# A minibinder against a peptidase C39 domain

A phenylalanine on one of the target's helices sits at the heart of this binding site, with arginines and a lysine on one side and acidic residues on the other. The target is a peptidase C39 domain-containing protein from Xanthomonadaceae, and the binder is a 78-residue minibinder. All structures and binding effects here are predicted by computation, not measured in a laboratory.

Target sequence: MHQYQEVSQEDLWGCAAACVASLMAIPYARAKRWLEKEKGLSVSEKPYGFEIDEIANALFRRGKKLIADWNPSSPVPDGTILCIYSRVRYRDFHYVLKVPGGYMDPWFDLKKGKMVGKVRASLPKGTKIYVALLPAS

Starting binder: MMERFVERLKERYEREFKEELEVELLEPDPDGDEIAVARVDGRKVYFAFHRGEILQPVAPSKEFLELALEVAREVLSE

Predicted starting complex, target first:
């Protein structure tokens, strides 16, 4: 596993787990278990996503210090997890990881229904950032 | 450092909010940074002493963030 590899989400609400897996160079299943431990519930048992604090806390315990910025400036550094939304493309909030060359999106093509992780050079037009988890200096 | 921060935060929080704050020191993280966790309204709030600063990844409220920053400034200046 290499840092910033394209990682597909494997659960409907698994975009955060894919971002963590890519950031930490670990298998999706391990990232998922870290996040489920913070949430206290299995994602497989109930279909709901991970909250920004659950993501940050799971990483914090493993020495990866990301700090929430609710008004992030562009550009953001590589290793930033972004919570994004768009009325046009994303009906709900979605997580992507800032990587070299752009953004690793765990469900690159929502229309096709298959959850395939891929890097896009820029966020789709009309995308807004709700909060960024920025690497601490 | 984190022991002093935790003690001061608990004191200040309980005085201002009239509630007990559950907060504890944890084992250092893999880089050796001192860490602590509080529980506010059933959610975990982490702190780390990292490169001379006390970091809080996600605060539960603006009021809590401001209190924690004030306490951090006091403790770090002593």
């Amino acid at each position: 596993m290499h840092q910033y590899q394209e990682v597909s989400q494997e659960d409907l609400w698994g975009c955060a787990a894919a971002c963590v897996a890519s950031l930490m160079a670990i298998p999706y299943a391990r990232a998922k278990r870290w996040l489920e431990k913070e949430k206290g519930l299995s994602v497989s048992e109930k279909p709901y996503g991970f909250e920004i604090d659950e993501i940050a806390n799971a990483l914090f315990r493993r020495g990866k210090k990301l700090i929430a910025d609710w008004n992030p400036s562009s550009p953001v550094p590589d290793g930033t997890i972004l919570c994004i939304y768009s009325r046009v493309r994303y009906r709900d909030f979605h997580y992507v990881l800032k990587v070299p060359g752009g953004y690793m999106d765990p469900w690159f093509d929502l229309k096709k229904g298959k959850m395939v992780g891929k890097v896009r050079a820029s966020l789709p037009k009309g995308t807004k950032i709700y909060v960024a988890l920025l690497p601490a200096s | 450092m984190m022991e002093r921060f935790v003690e001061r935060l608990k004191e200040r929080y309980e005085r201002e909010f009239k509630e007990e704050l559950e907060v504890e020191l944890l084992e250092p993280d893999p880089d050796g940074d001192e860490i602590a966790v509080a529980r506010v309204d059933g959610r975990k709030v982490y702190f780390a002493f990292h490169r001379g600063e006390i970091l809080q990844p996600v605060a539960p409220s603006k009021e809590f963030l401001e209190l924690a920053l004030e306490v951090a400034r006091e403790v770090l200046s002593e």

That phenylalanine is the target's Phe60, and the starting binder meets it with Tyr46, Ala48 and Pro57. The binder's Asp29 and Asp33 form salt bridges with the target's Lys65, while its Arg43 pairs with the target's Asp53 and Glu54. Each variant is built on the working design, the best so far, and compared with it. Every swap is in the binder.

## Phe49Tyr

The Phe49Tyr variant is predicted to bind the target about as well as the working design. Position 49, in the third strand, makes no lasting contact with either ring, so the added hydroxyl has no evident partner on the target. The binder's Asp29 loses its contact with the target's Gly63 at no apparent cost. The swap is not carried forward.

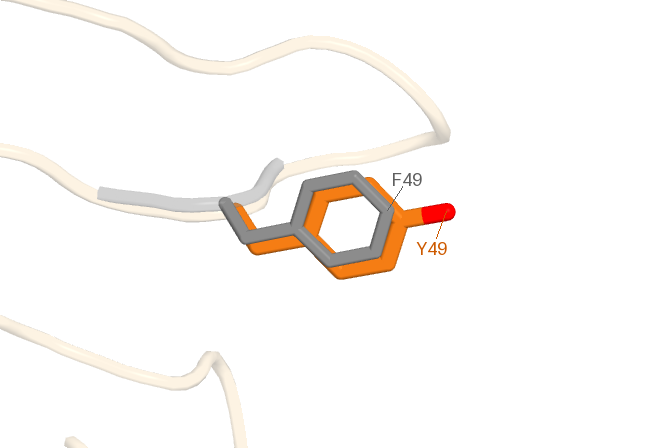
Phe49Tyr, with no target residue near enough to draw; close-ups show the old side chain in gray, the new one in orange and target residues in blue. Each close-up shows one of several predicted models, with close polar atoms joined by dashes; the text counts only contacts that most of the models share.

## Ala48Tyr, Arg51Gln and Leu55Val

Ala48Tyr, Arg51Gln and Leu55Val together are likely a major setback. In the working design, Ala48 lies against the target's Phe60 and Lys65, Arg51 hydrogen-bonds to the backbone of the target's Ser137, and Leu55 rests on its Lys65 and Ile67. The variant cannot be placed reliably on the target. A tyrosine may crowd the space that alanine fills, and the shorter glutamine and valine may fall short of their partners, but the effects cannot be separated.

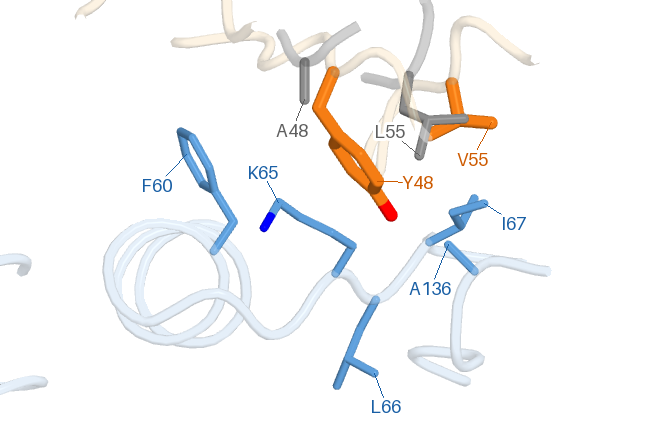
Ala48Tyr and Leu55Val, with target residues Phe60, Lys65, Leu66, Ile67 and Ala136.

## Asp33His, Tyr46Arg and Phe47Ala

The Asp33His, Tyr46Arg and Phe47Ala substitutions are predicted to reduce affinity sharply, and no dependable binding arrangement emerges. Histidine removes the negative charge that Asp33 offers the target's Lys65. Tyr46 spans the target's Asn57, Phe60 and Arg61, so arginine there would bring like charges together. Phe47 only grazes the target's Phe60, though losing its ring could loosen the binder's fold. Any of these could contribute.

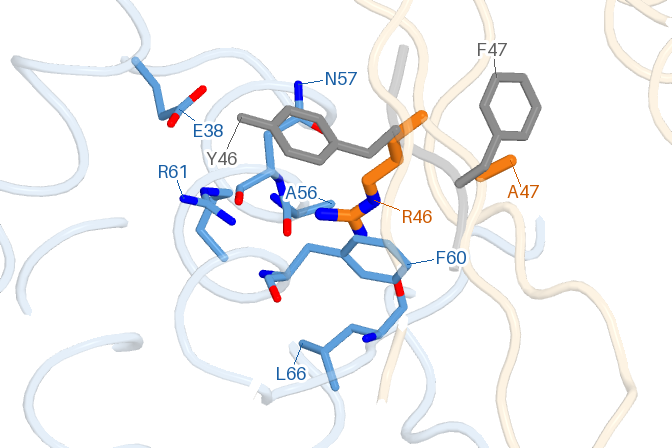
Tyr46Arg and Phe47Ala laid onto the earlier design's pose, with target residues including Asn57, Phe60 and Arg61.

## Tyr46Phe

Versus the working design, the Tyr46Phe variant is expected to be a far weaker binder. Only a hydroxyl is removed from the ring that lies across the target's Asn57, Phe60 and Arg61, yet the complex no longer models with confidence. A polar tip may suit the asparagine and arginine nearby. No hydrogen bond from that hydroxyl is identified, however, so the contacts do not explain the size of the loss.

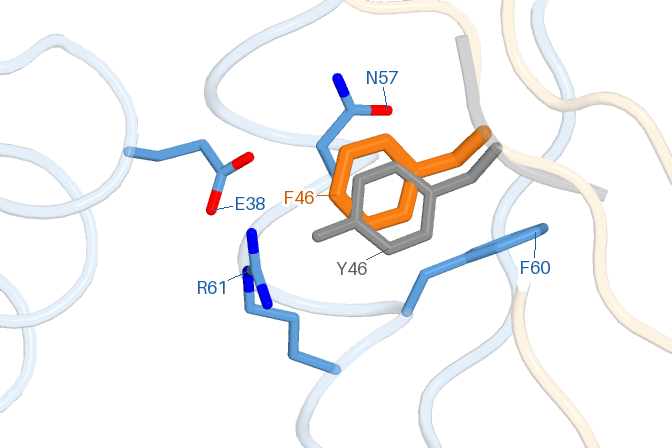
Tyr46Phe, with target residues Glu38, Asn57, Phe60 and Arg61.

## Glu11Arg, Asp31Leu and Gln56Met

The variant with Glu11Arg, Asp31Leu and Gln56Met is predicted to bind more avidly than the working design. Position 11, in the first helix, stays clear of the target. Both before and after, loop position 31 brushes the target's Gly63 and Lys65, and loop position 56 brushes its Ile67. Nonpolar side chains may sit more comfortably at these margins, but the contacts show no clear cause and no one swap can be credited. All three enter the working design.

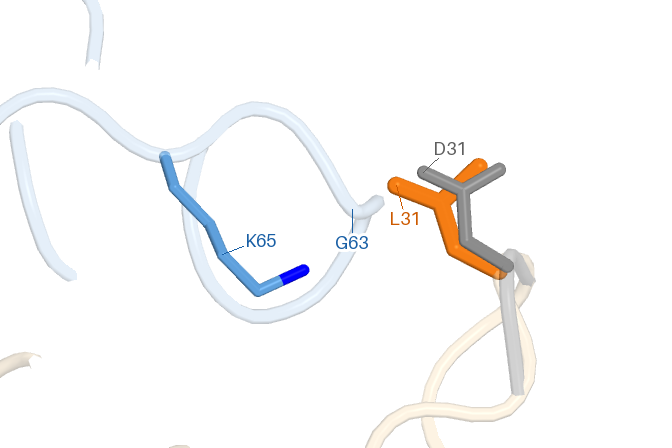
Asp31Leu, with target residues Gly63 and Lys65.

## Asp33Gly and Lys44Glu

Asp33Gly with Lys44Glu is likely a severe setback, leaving the binder's placement uncertain. Glycine gives up Asp33's salt bridge to the target's Lys65 and makes the loop more flexible. Lys44, in the third strand, pairs with the target's Glu38 and makes a backbone hydrogen bond to its Asn57. Glutamate would turn that charge attraction into repulsion, so either swap could account for the loss.

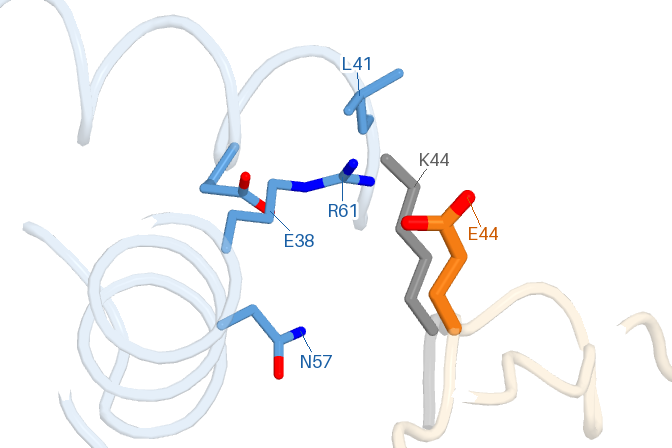
Lys44Glu, with target residues Glu38, Leu41, Asn57 and Arg61.

## Asp29Thr and Phe47Ser

The Asp29Thr and Phe47Ser substitutions are expected to reduce affinity greatly, and the model finds no convincing way to dock the variant. Neutral threonine cannot replace the salt bridge from Asp29 to the target's Lys65, and serine removes the ring that skims its Phe60. Both variants that shrink Phe47 fare badly, but each also removes an aspartate partner of that lysine, so the ring's own importance is unresolved.

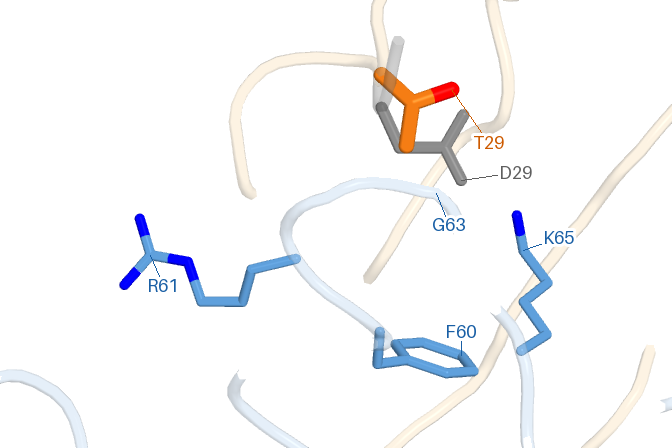
Asp29Thr laid onto the earlier design's pose, with target residues Phe60, Arg61, Gly63 and Lys65.

## Asp29Glu

Against the working design, the Asp29Glu variant is modelled as much the weaker binder. Aspartate touches the target's Gly63 and pairs with its Lys65, whereas glutamate, one carbon longer, pairs with its Arg61 instead. The binder's Asp33 also stops lying against the target's Lys65. New contacts from the binder's Ile35 to the target's Phe60, and from Pro57 to the target's Ala56, do not compensate. This position seems to need the right reach as well as the right charge.

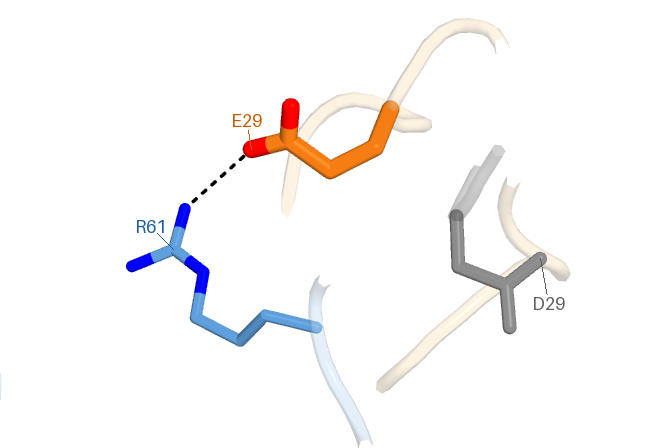
Asp29Glu, with the old binder laid onto the new pose and target residue Arg61.

## Pro30Leu and Val58Met

The variant with Pro30Leu and Val58Met is predicted to bind less avidly than the working design. Leucine keeps proline's contact with the target's Arg62 but gives up its stiffening of the loop. Val58 rests on the target's Ile52 and Asp53; methionine keeps Asp53 and trades Ile52 for Ala68. The binder's Pro57 also gains the target's Ala56. A looser loop or the lost hydrophobic contact with Ile52 may be responsible.

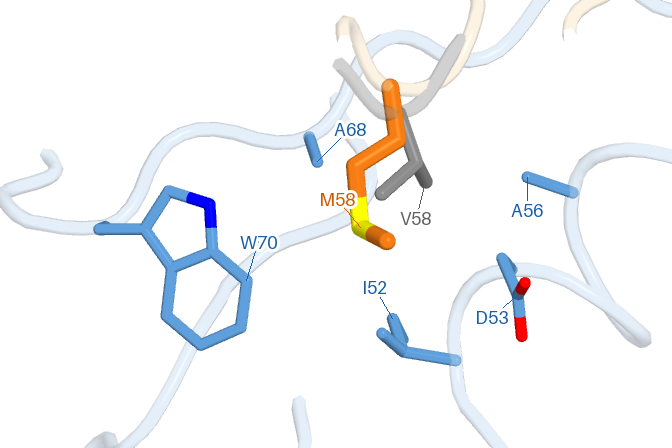
Val58Met, with target residues Ile52, Asp53, Ala56, Ala68 and Trp70.

## Leu31Asp, Ala48Glu and His50Arg

Leu31Asp, Ala48Glu and His50Arg together are likely a large setback. Restoring aspartate at 31 ends a light contact with the target's Gly63 and Lys65. Glu48 forms a salt bridge with Lys65 but loses alanine's contact with the target's Phe60, and Arg50 puts a positive charge beside the lysine that histidine rested against.

Elsewhere, the binder's Asp29 loses its salt bridge, Asp33 its close fit against the lysine, and Pro30 its contact with the target's Arg62, although Ile35 reaches the target's Phe60. The new salt bridge seems poor compensation for an unsettled loop.

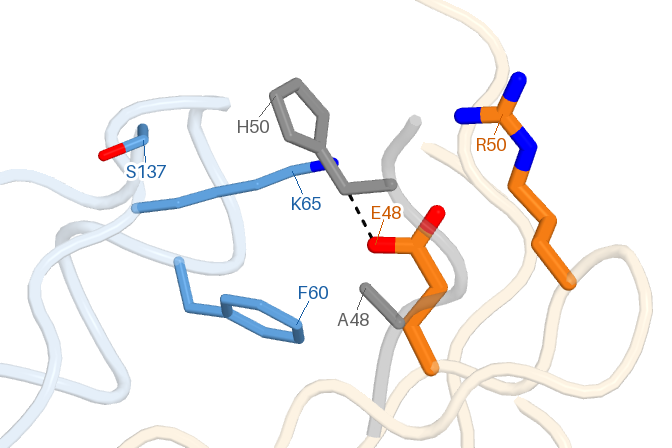
Ala48Glu and His50Arg, with target residues Phe60, Lys65 and Ser137.

## Ala48Met and His50Arg

The Ala48Met and His50Arg substitutions are predicted to reduce affinity steeply. Methionine keeps alanine's contacts with the target's Phe60 and Lys65, while Arg50 again sets like charge beside that lysine. The binder's Ile35 gains Phe60, but its Pro30 and Asp33 lose their packing against the target's Arg62 and Lys65, and its Lys44 parts from the target's Glu38. Repulsion from Arg50 fits both variants that carry it, but so does crowding at 48.

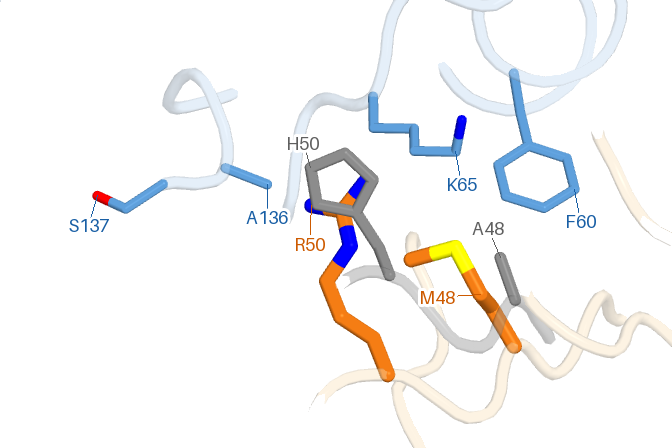
Ala48Met and His50Arg, with target residues Phe60, Lys65, Ala136 and Ser137.

## Tyr46Gln and Arg51Asn

Compared with the working design, the variant with Tyr46Gln and Arg51Asn is expected to be a far weaker binder. Glutamine still touches the target's Asn57, Phe60 and Arg61, but without a broad aromatic face. The short Asn51 only just reaches the target's Ser137 and loses arginine's hydrogen bond to its backbone. The binder's Asp33 also loses its packing against the target's Lys65. Alongside Tyr46Phe, this suggests that position 46 benefits from both ring and hydroxyl, though Arg51Asn may share the cost.

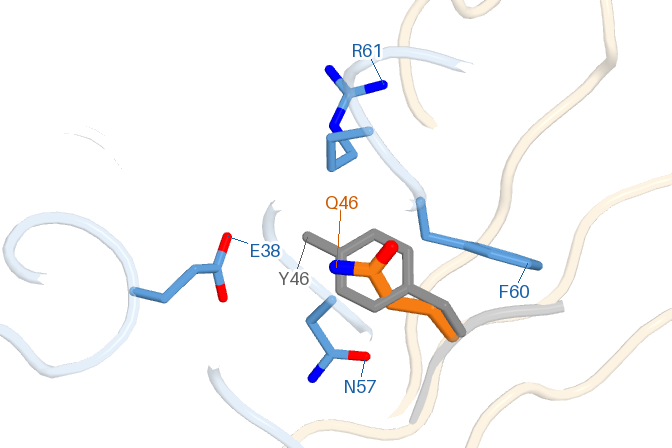
Tyr46Gln, with target residues Glu38, Asn57, Phe60 and Arg61.

## Glu66Arg

The Glu66Arg variant is predicted to bind the target more avidly than the working design. Position 66 lies in the binder's second helix, and neither side chain makes sustained contact with the target, so the contacts leave the gain unexplained. The charge reversal may act through the binder's own fold or its overall charge. The swap joins the working design.

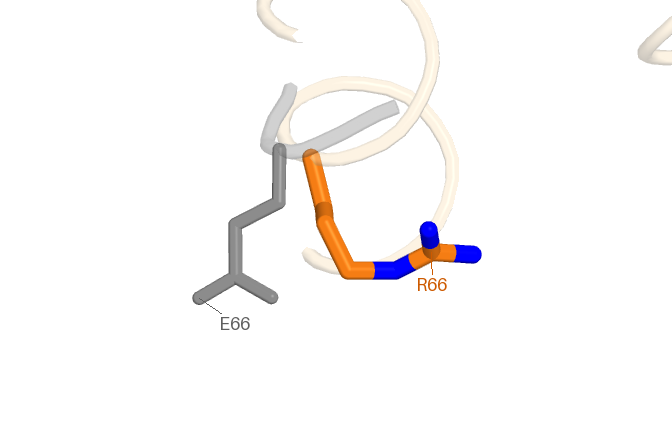
Glu66Arg, with no target residue near enough to draw.

## Arg43Asn

Arg43Asn is likely a major setback. Arginine reaches from the third strand to form salt bridges with the target's Asp53 and Glu54, while the short, neutral asparagine holds no contact. The binder's Lys44 also loses its backbone hydrogen bond to the target's Asn57 and ends up near the like-charged Arg61, and the binder's Leu55 leaves the target's Ile67. These wider changes suggest that Arg43 helps hold the whole sheet in position.

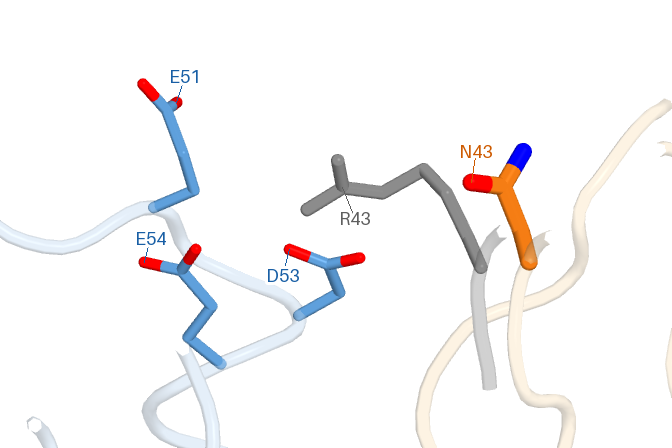
Arg43Asn, with target residues Glu51, Asp53 and Glu54.

## Val23Ile and Ile35Met

The Val23Ile and Ile35Met substitutions are predicted to enhance affinity. Position 23, in the first strand, stays out of the interface. In the second strand, Ile35 has no consistent target contact in the working design, whereas the longer, flexible methionine settles against the target's Phe60. The binder's Asp29 loses its contact with the target's Gly63. Added hydrophobic cover on Phe60 is a plausible cause, although Ile23 could help within the fold. Both swaps are carried forward.

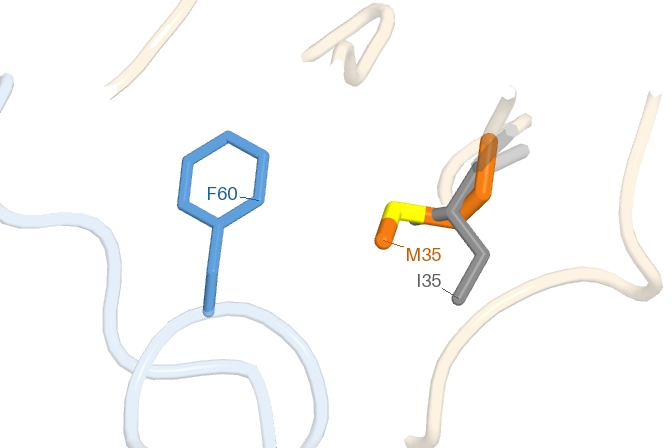
Ile35Met, with target residue Phe60.

## Glu27Pro and Leu69Glu

Versus the working design, the variant with Glu27Pro and Leu69Glu is modelled as an equally good binder. Neither loop position 27 nor position 69 in the second helix engages the target, before or after. The binder's Ala48 picks up a contact with the target's Lys65 without evident benefit, and the working design stays as it is.

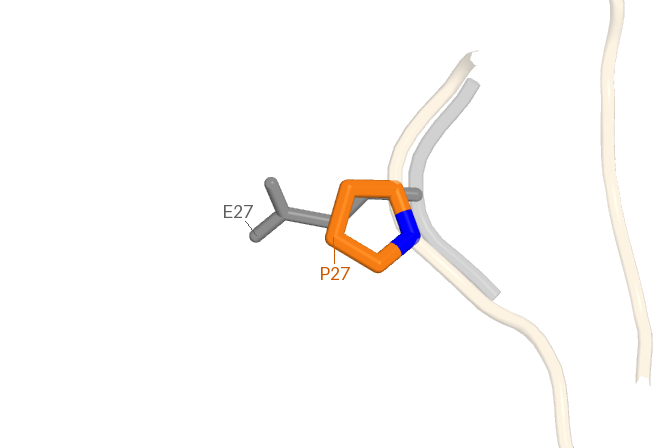
Glu27Pro, with no target residue near enough to draw.

## The resulting design

The best design overall carries Glu11Arg, Val23Ile, Asp31Leu, Ile35Met, Gln56Met and Glu66Arg. Its interface is modelled with confidence, and it is predicted to bind far better than the starting binder.

Final binder: MMERFVERLKRRYEREFKEELEIELLEPDPLGDEMAVARVDGRKVYFAFHRGEILMPVAPSKEFLRLALEVAREVLSE

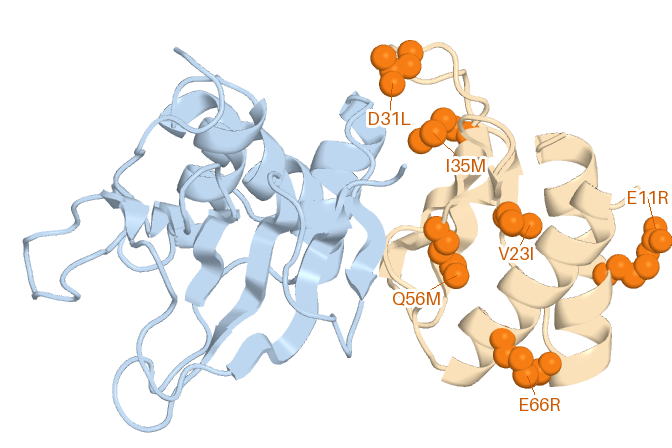
The final complex, with the target in pale blue, the binder in pale orange and side chains that differ from the start as orange spheres.

## What this target wants

The predictions favor surrounding the target's Phe60 with the binder's Met35, Tyr46, Ala48, Leu55 and Pro57, with Pro57 also making a backbone hydrogen bond to the target's Ala68. Position 46 does best as tyrosine, and even phenylalanine is a poor substitute. Alanine is the safest choice at 48, although larger residues appear there only alongside other swaps.

They also favor well-placed complementary charges: aspartates at binder positions 29 and 33 for the target's Lys65, and arginine at 43 for its Asp53 and Glu54. Single swaps support the choices at 29 and 43 most directly. On less direct evidence, they favor keeping the binder's Pro30, Lys44, Phe47, His50, Arg51 and Val58.

The changes to avoid, by these predictions, are lengthening the binder's Asp29, removing the charge of its Arg43 or the hydroxyl of its Tyr46, and probably placing a positive charge beside the target's Lys65. The predicted gains come from positions at the rim of the interface or away from it, with the central contacts left in place.